The target was a nucleoside triphosphate pyrophosphohydrolase family protein.

Target sequence: MIDIDFYLNHVRLFRSMTGLSLDAGADANHALHLSLLVEEMDEFLAADTLADRADALADTVTVACGYLLDAGDNCRADVLRIVENCQRTADAWGIDLPGAFLLVHESNMSKLVLGDAELRATLAKYDAEGVGLDVRHVGEQLGIPVMAVYAAQDGRYPRGKLLKGATYHQPAWDRVGVWQR

Starting minibinder sequence: RDRDRDETDDDRERRRRRELVLELISLVYEVGRRHMKSEEMKDLRRDMPEVVRNIDRLEEAIRMLRSML

In silico complex, binder last:
Amino acid sequence: MIDIDFYLNHVRLFRSMTGLSLDAGADANHALHLSLLVEEMDEFLAADTLADRADALADTVTVACGYLLDAGDNCRADVLRIVENCQRTADAWGIDLPGAFLLVHESNMSKLVLGDAELRATLAKYDAEGVGLDVRHVGEQLGIPVMAVYAAQDGRYPRGKLLKGATYHQPAWDRVGVWQR
Amino acid sequence: RDRDRDETDDDRERRRRRELVLELISLVYEVGRRHMKSEEMKDLRRDMPEVVRNIDRLEEAIRMLRSML
């Protein structure tokens, strides 16, 4: 039994915290989401380790949920079917898909910048790369500002790409009890 | 536990995993193809040809996986 709302709530949280619009009716980027799903399938096919397989499946769920949020109920049945197949595939490899998803979600949330010290470190990091930043305030945590940083102009990164703050970390695949059954 | 691998049992597990992989990528392909043919997506197909190429690449991967089964 798939709890799609578990996945959707986390993806929705990430999008709200990164300053991304949740206006699914504006100009849903259907082609973008389909392209991202295909990229995750390519990564899954290329995966050589259990962690890489778990990462690709979790990313597929993440993108599929983003697609549902942007395109609305028109694609709900397709998204449910994709997520169900990800679960069955994860089961065949002994992967706890909700656990793997949470590790990816925590990594995505670690892109955010908390407070002035992290902002200064993030600015220094991208200044060394020659990348100008568009810094957006996206919330607060216990009175500390939470920010997201985007590429201000085309260059090393496409303009508007959400960038990684200085304290970003990759998914913690070393926590095997979270994502292996 | 029997340390001699039963190649038939290992072959079944590998085949099941490949079938699950094929099923997943085929579903993504069918979703992509259906949406690329819809009236809502006709302008997008014209304006973003890279999406068409990505779907075609997935079709090639599906064909390759089927040939291995």

All structures and effects on binding described here were computed, not measured.

Round 1 put glycine in place of the binder's Glu23 and alanine in place of Val31. The predicted consequence for complex formation was a loss. Glu23 had formed a salt bridge with target Arg88, and Val31 had rested against target Asp78. The variant could not be placed reliably on the target, so its contacts were unknown. Removing either interaction, or loosening the first helix with glycine, could have been responsible. The starting design was retained.

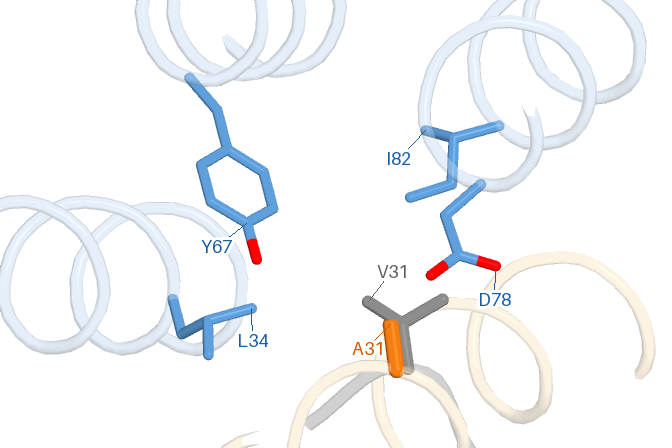
Alanine in place of Val31 near target Leu34, Tyr67, Asp78 and Ile82, with the old side chain gray, the new one orange and target residues blue. These views use one predicted model apiece and draw its polar contacts as dashes; some don't hold up in repeat predictions, and the text doesn't count them.

Round 2 introduced glutamine in place of Glu13 and alanine in place of Gly32, both in the binder's first helix. The prediction was that this variant might well bind more tightly than the starting design. Position 13 made no lasting target contact with either side chain. Gly32 had grazed target Leu34, and alanine brushed Val38 as well. Alanine may have steadied the helix, but the two substitutions were not tested separately. Both were carried forward.

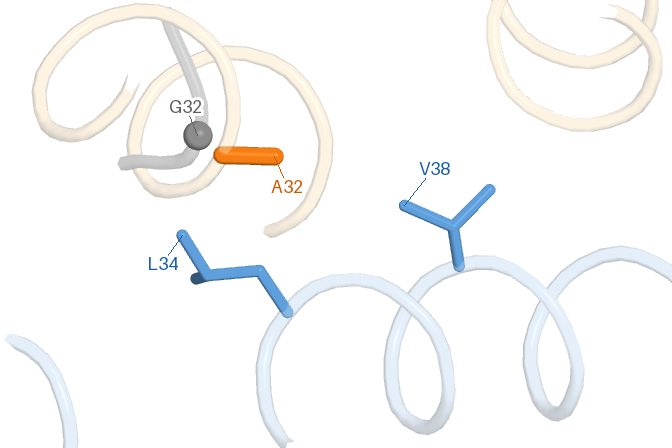
Alanine in place of Gly32, beside target Leu34 and Val38.

Round 3 tried arginine in place of the binder's Val31. What this did to predicted binding, relative to the best design so far, was reduce it sharply. Valine had simply lain against target Asp78. Arginine formed a salt bridge with that residue, hydrogen-bonded to target Tyr67 and touched Cys75. These apparently favorable contacts did not explain the loss, although fitting a long, charged side chain here may have been costly. Valine stayed.

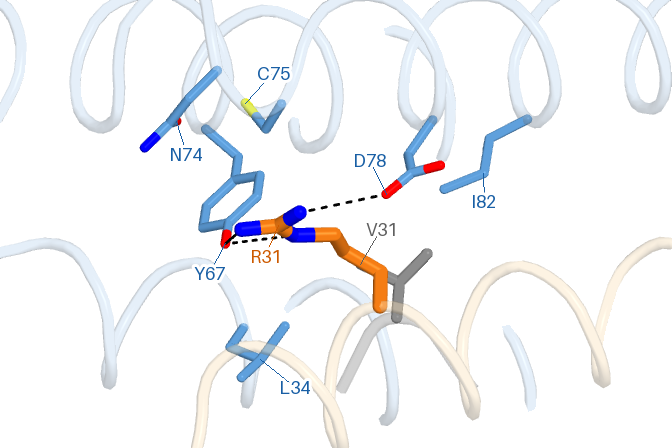
Arginine in place of Val31, among target Leu34, Tyr67, Cys75 and Asp78.

Round 4 put histidine in place of Glu50 and alanine in place of Asn54, in the binder's third helix. The computed result was a gain in binding. Neither residue at position 50 held a stable contact in this comparison. Asn54 had only skimmed target Val38 and Glu39, whereas alanine settled against Val38. A small nonpolar group may have suited that surface, or removing a negative charge may have helped near the acidic target helix. The pair was kept.

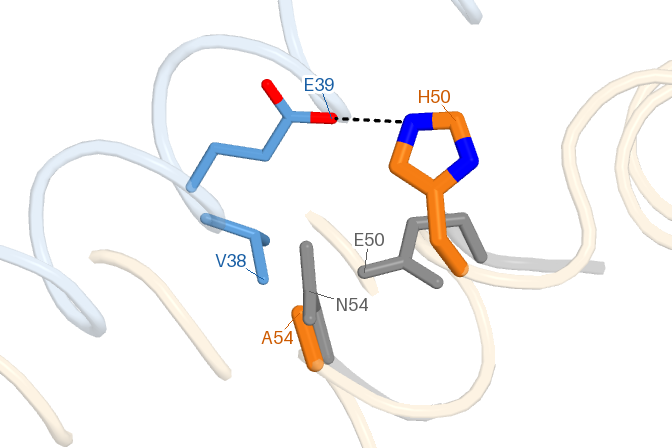
Alanine in place of Asn54 and histidine in place of Glu50, with target Val38 and Glu39.

Round 5 gave the binder valine in place of Gln13 and serine in place of Val51. This variant was expected to bind about as tightly as the best design so far. Position 13 lost a glancing contact with target Ala92. In the third helix, position 51 exchanged packing against target Ser35 for a hydrogen bond to Glu39, perhaps an even trade. Neither substitution was adopted.

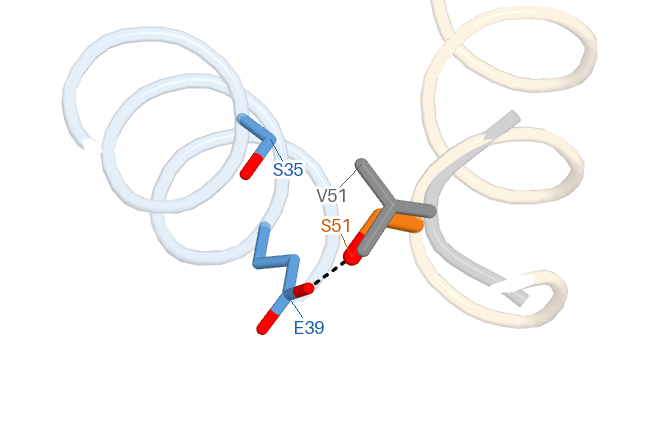
Serine in place of Val51, near target Ser35 and Glu39.

Round 6 tested tyrosine in place of His35, at the end of the binder's first helix. It did essentially nothing to predicted binding. Histidine had leaned on target Leu34, and the larger ring reached target His30 too, without evident benefit. Histidine was retained.

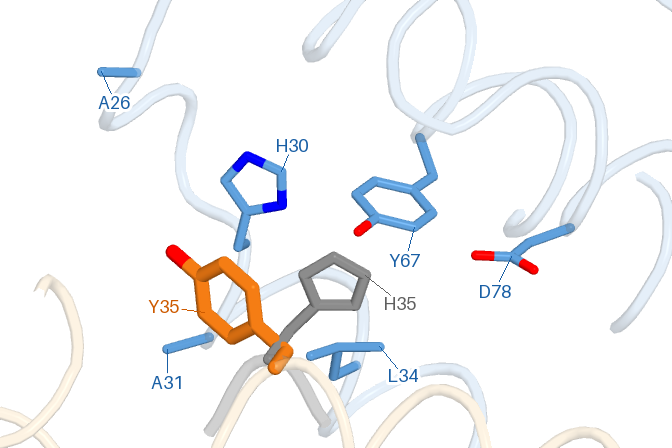
Tyrosine in place of His35, with target His30, Ala31, Leu34 and Tyr67.

Round 7 put alanine in place of Leu20 in the binder's first helix. The modelled effect on complex formation was a gain. Leucine had contacted target Arg88 and Thr89, while alanine touched only Thr89. Elsewhere, binder Ala54 came against target Asp42. The smaller side chain may have let the binder seat itself more comfortably while still favoring a helix. The substitution was carried forward.

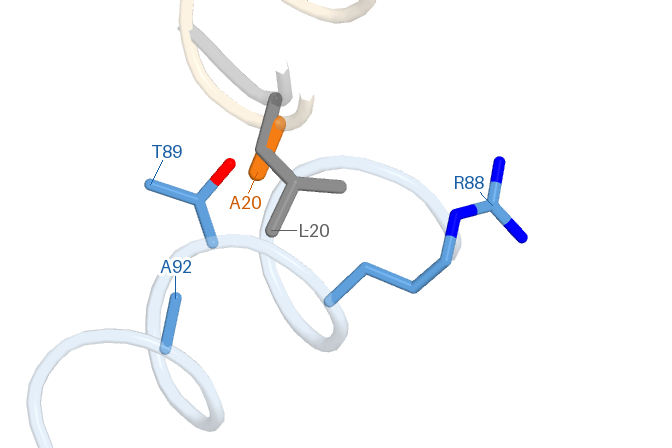
Alanine in place of Leu20, facing target Arg88, Thr89 and Ala92.

Round 8 combined glycine in place of the binder's Ala20 with leucine in place of Val51. By prediction, the variant might well bind far less tightly than the best design so far. Glycine replaced packing against target Thr89 with a backbone hydrogen bond, and leucine met target Ser35 as valine had. Binder Val21 lost contact with target Trp93, and binder Met36 with target Ala31 and Leu34. A more flexible helix or crowding at position 51 could have disturbed the fit. Both substitutions were discarded.

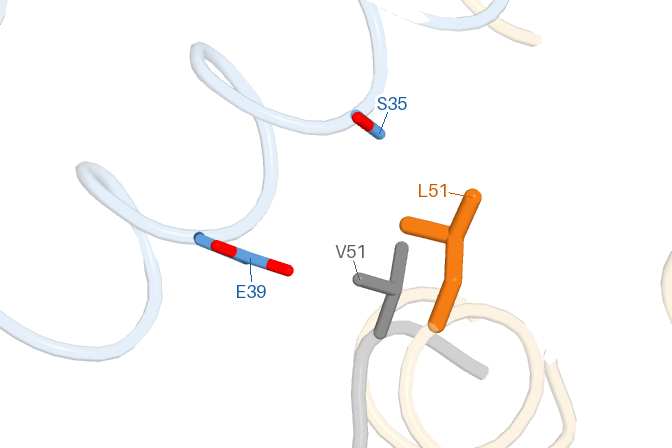
Leucine in place of Val51, near target Ser35 and Glu39.

Round 9 tried alanine in place of Leu27 in the binder's first helix. Computed binding was essentially unchanged. Alanine still reached target Arg81 and Ile82, suggesting that leucine's bulk was dispensable. The salt bridge from binder Glu23 to target Arg88 disappeared, as did some packing by binder Met36, with no apparent penalty. Leucine remained.

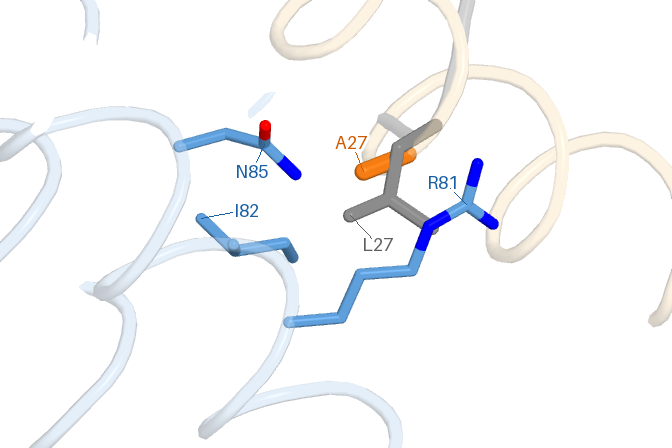
Alanine in place of Leu27, beside target Arg81, Ile82 and Asn85.

Round 10 put aspartate in place of the binder's Val51. The predicted consequence was a large loss of binding. Aspartate preserved the contact with target Ser35 but brought a negative charge close to target Glu39, and a hydrogen bond that binder His50 had by then formed with Glu39 vanished. Repulsion was a likely cause, consistent with the tolerance of neutral serine in round 5. The substitution was rejected.

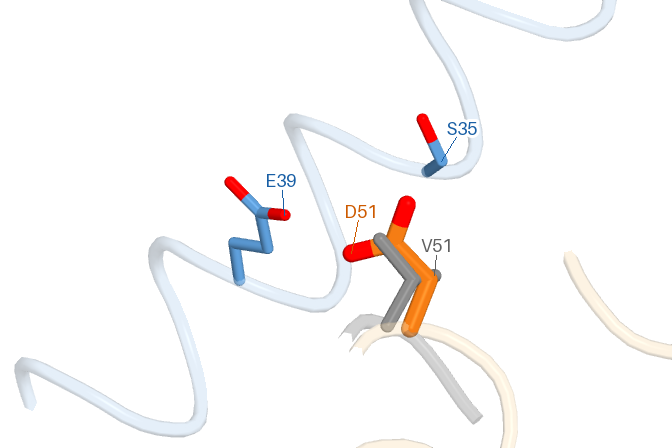
Aspartate in place of Val51, near target Ser35 and Glu39.

Round 11 introduced glutamate in place of Val28 in the binder's first helix. Taken alone, this substitution was expected to make binding much weaker. Valine had nestled among target Leu37, Val38, Met41 and Ile82, whereas glutamate contacted only Met41 and Ile82. Burying a carboxylate in this hydrophobic patch probably stripped away its water without supplying a polar partner. Valine was kept.

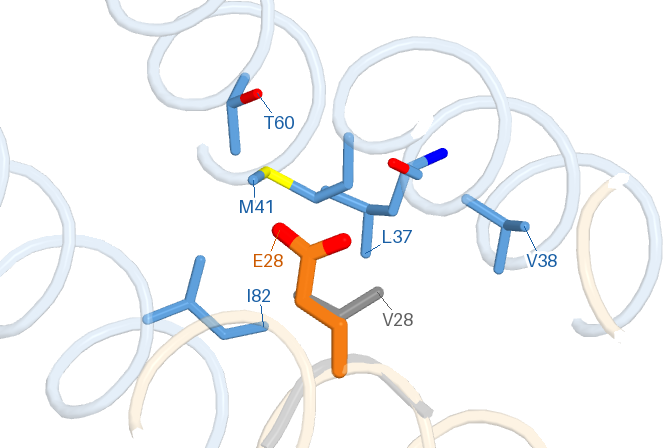
Glutamate in place of Val28, among target Leu37, Val38, Met41 and Ile82.

Round 12 again tested tyrosine in place of His35, now in a binder carrying Ala20. What it did to predicted binding was improve it. Both rings lay against target His30 and Leu34, so the contacts did not explain the gain. The contrast with round 6 could have reflected the changed background or variability in the prediction. Tyrosine was carried forward.

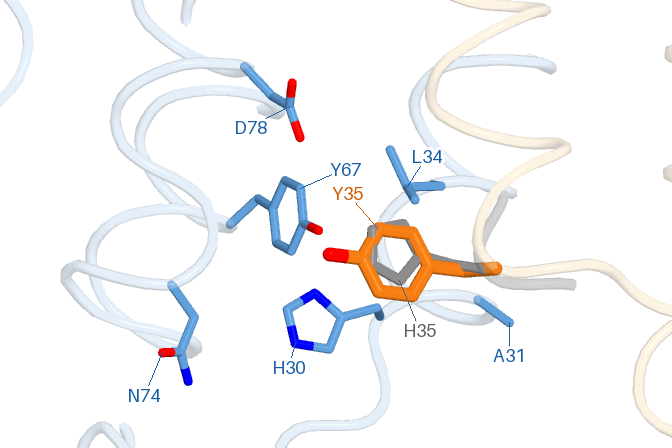
Tyrosine in place of His35, with target His30, Leu34, Tyr67 and Asn74.

Round 13 gave the binder proline in place of Asp9 and leucine in place of Ile55. The modelled effect on complex formation was negligible. Position 9 had no persistent target contact before or after, which may be why a helix-breaking residue was tolerated there. In the third helix, leucine covered target Val38 as isoleucine had. Neither substitution was retained.

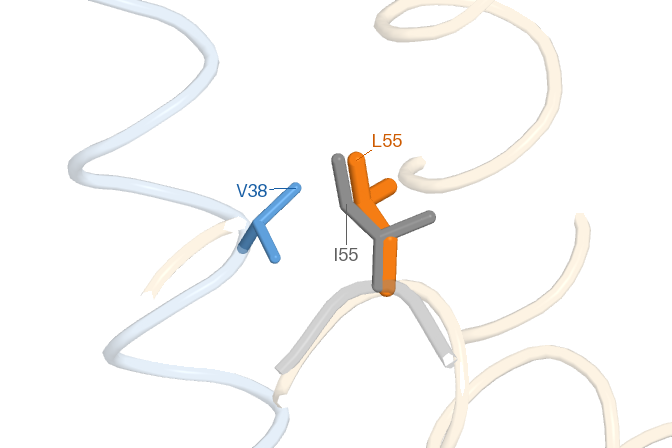
Leucine in place of Ile55, beside target Val38.

Round 14 tried tyrosine in place of Arg57 in the binder's third helix. The variant was predicted to bind far less tightly than the best design so far. Arginine had formed a salt bridge with target Asp42, against which the neutral ring merely rested. Binder His50 also lost its hold on target Glu39, and binder Met36 parted from target Ser35. This acidic stretch of the target apparently favored a positive partner. Arginine stayed.

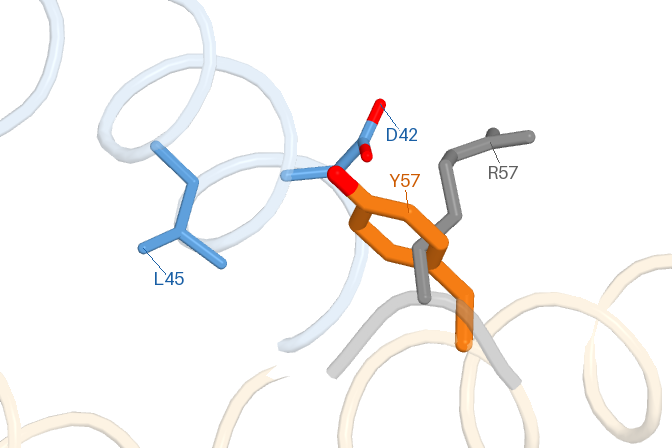
Tyrosine in place of Arg57, near target Asp42 and Leu45.

Round 15 put leucine in place of the binder's Glu23 and aspartate in place of Ala54. Together they greatly reduced predicted binding. Leucine gave up the salt bridge to target Arg88 and only grazed Asn85, while aspartate set a like charge beside target Asp42, where alanine had packed. Because the same bridge had been lost harmlessly in round 9, repulsion seemed the likelier cause, although neither substitution was isolated. Both were dropped.

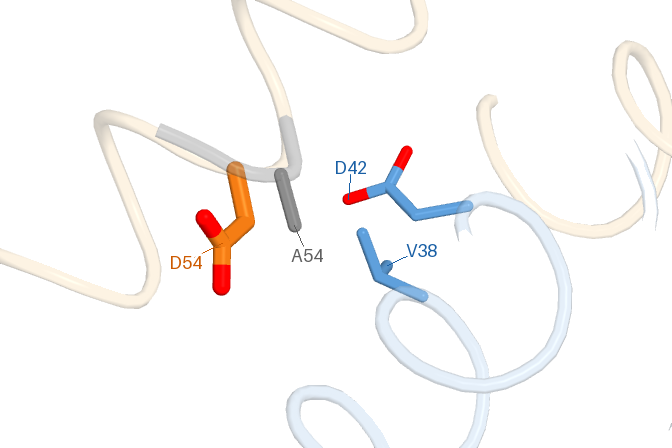
Aspartate in place of Ala54, near target Val38 and Asp42.

The best design overall came from round 12 and carried Gln13, Ala20, Ala32, Tyr35, His50 and Ala54. Its interface was modelled with confidence, and it was predicted to bind far better than the starting design.

Final sequence: RDRDRDETDDDRQRRRRREAVLELISLVYEVARRYMKSEEMKDLRRDMPHVVRAIDRLEEAIRMLRSML

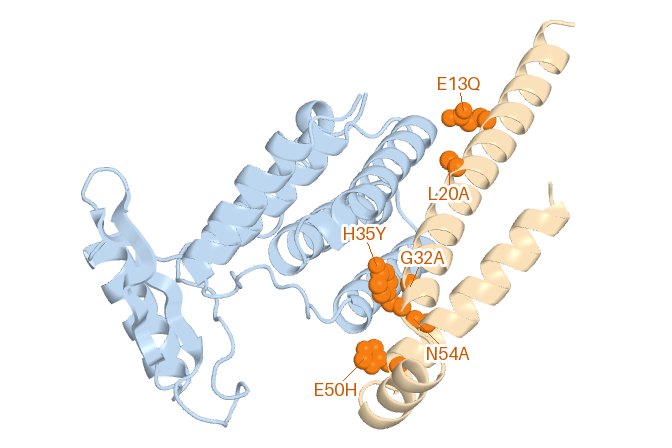
The final complex, with the target pale blue, the binder pale orange and side chains that differ from the start shown as orange spheres.

The predictions favored a hydrophobic face on the binder's first helix, with Val28 in the patch formed by target Leu37, Val38, Met41 and Ile82. Binder Val21, Leu24 and Ile25, which were never varied, extended that face over target Met41, Phe44, Leu45 and Trp93. On the binder, alanine was preferred to leucine at position 20, valine to arginine at 31 and, less certainly, tyrosine to histidine at 35. Alanines at 32 and 54 were favored as members of pairs, while positions 27 and 55 tolerated another nonpolar side chain.

Around this core, the predictions favored complementary charge, most clearly binder Arg57 opposite target Asp42. Binder Glu23 and Arg34 also paired with target Arg88 and Asp78, respectively, and binder His50 hydrogen-bonded to target Glu39. The features to avoid in a binder were glutamate at position 28, arginine at 31, loss of the positive charge at 57, and acidic side chains at 51 and probably 54, facing target Glu39 and Asp42. Glycine at binder position 20 or 23 was also suspect, though each was tried only alongside another substitution.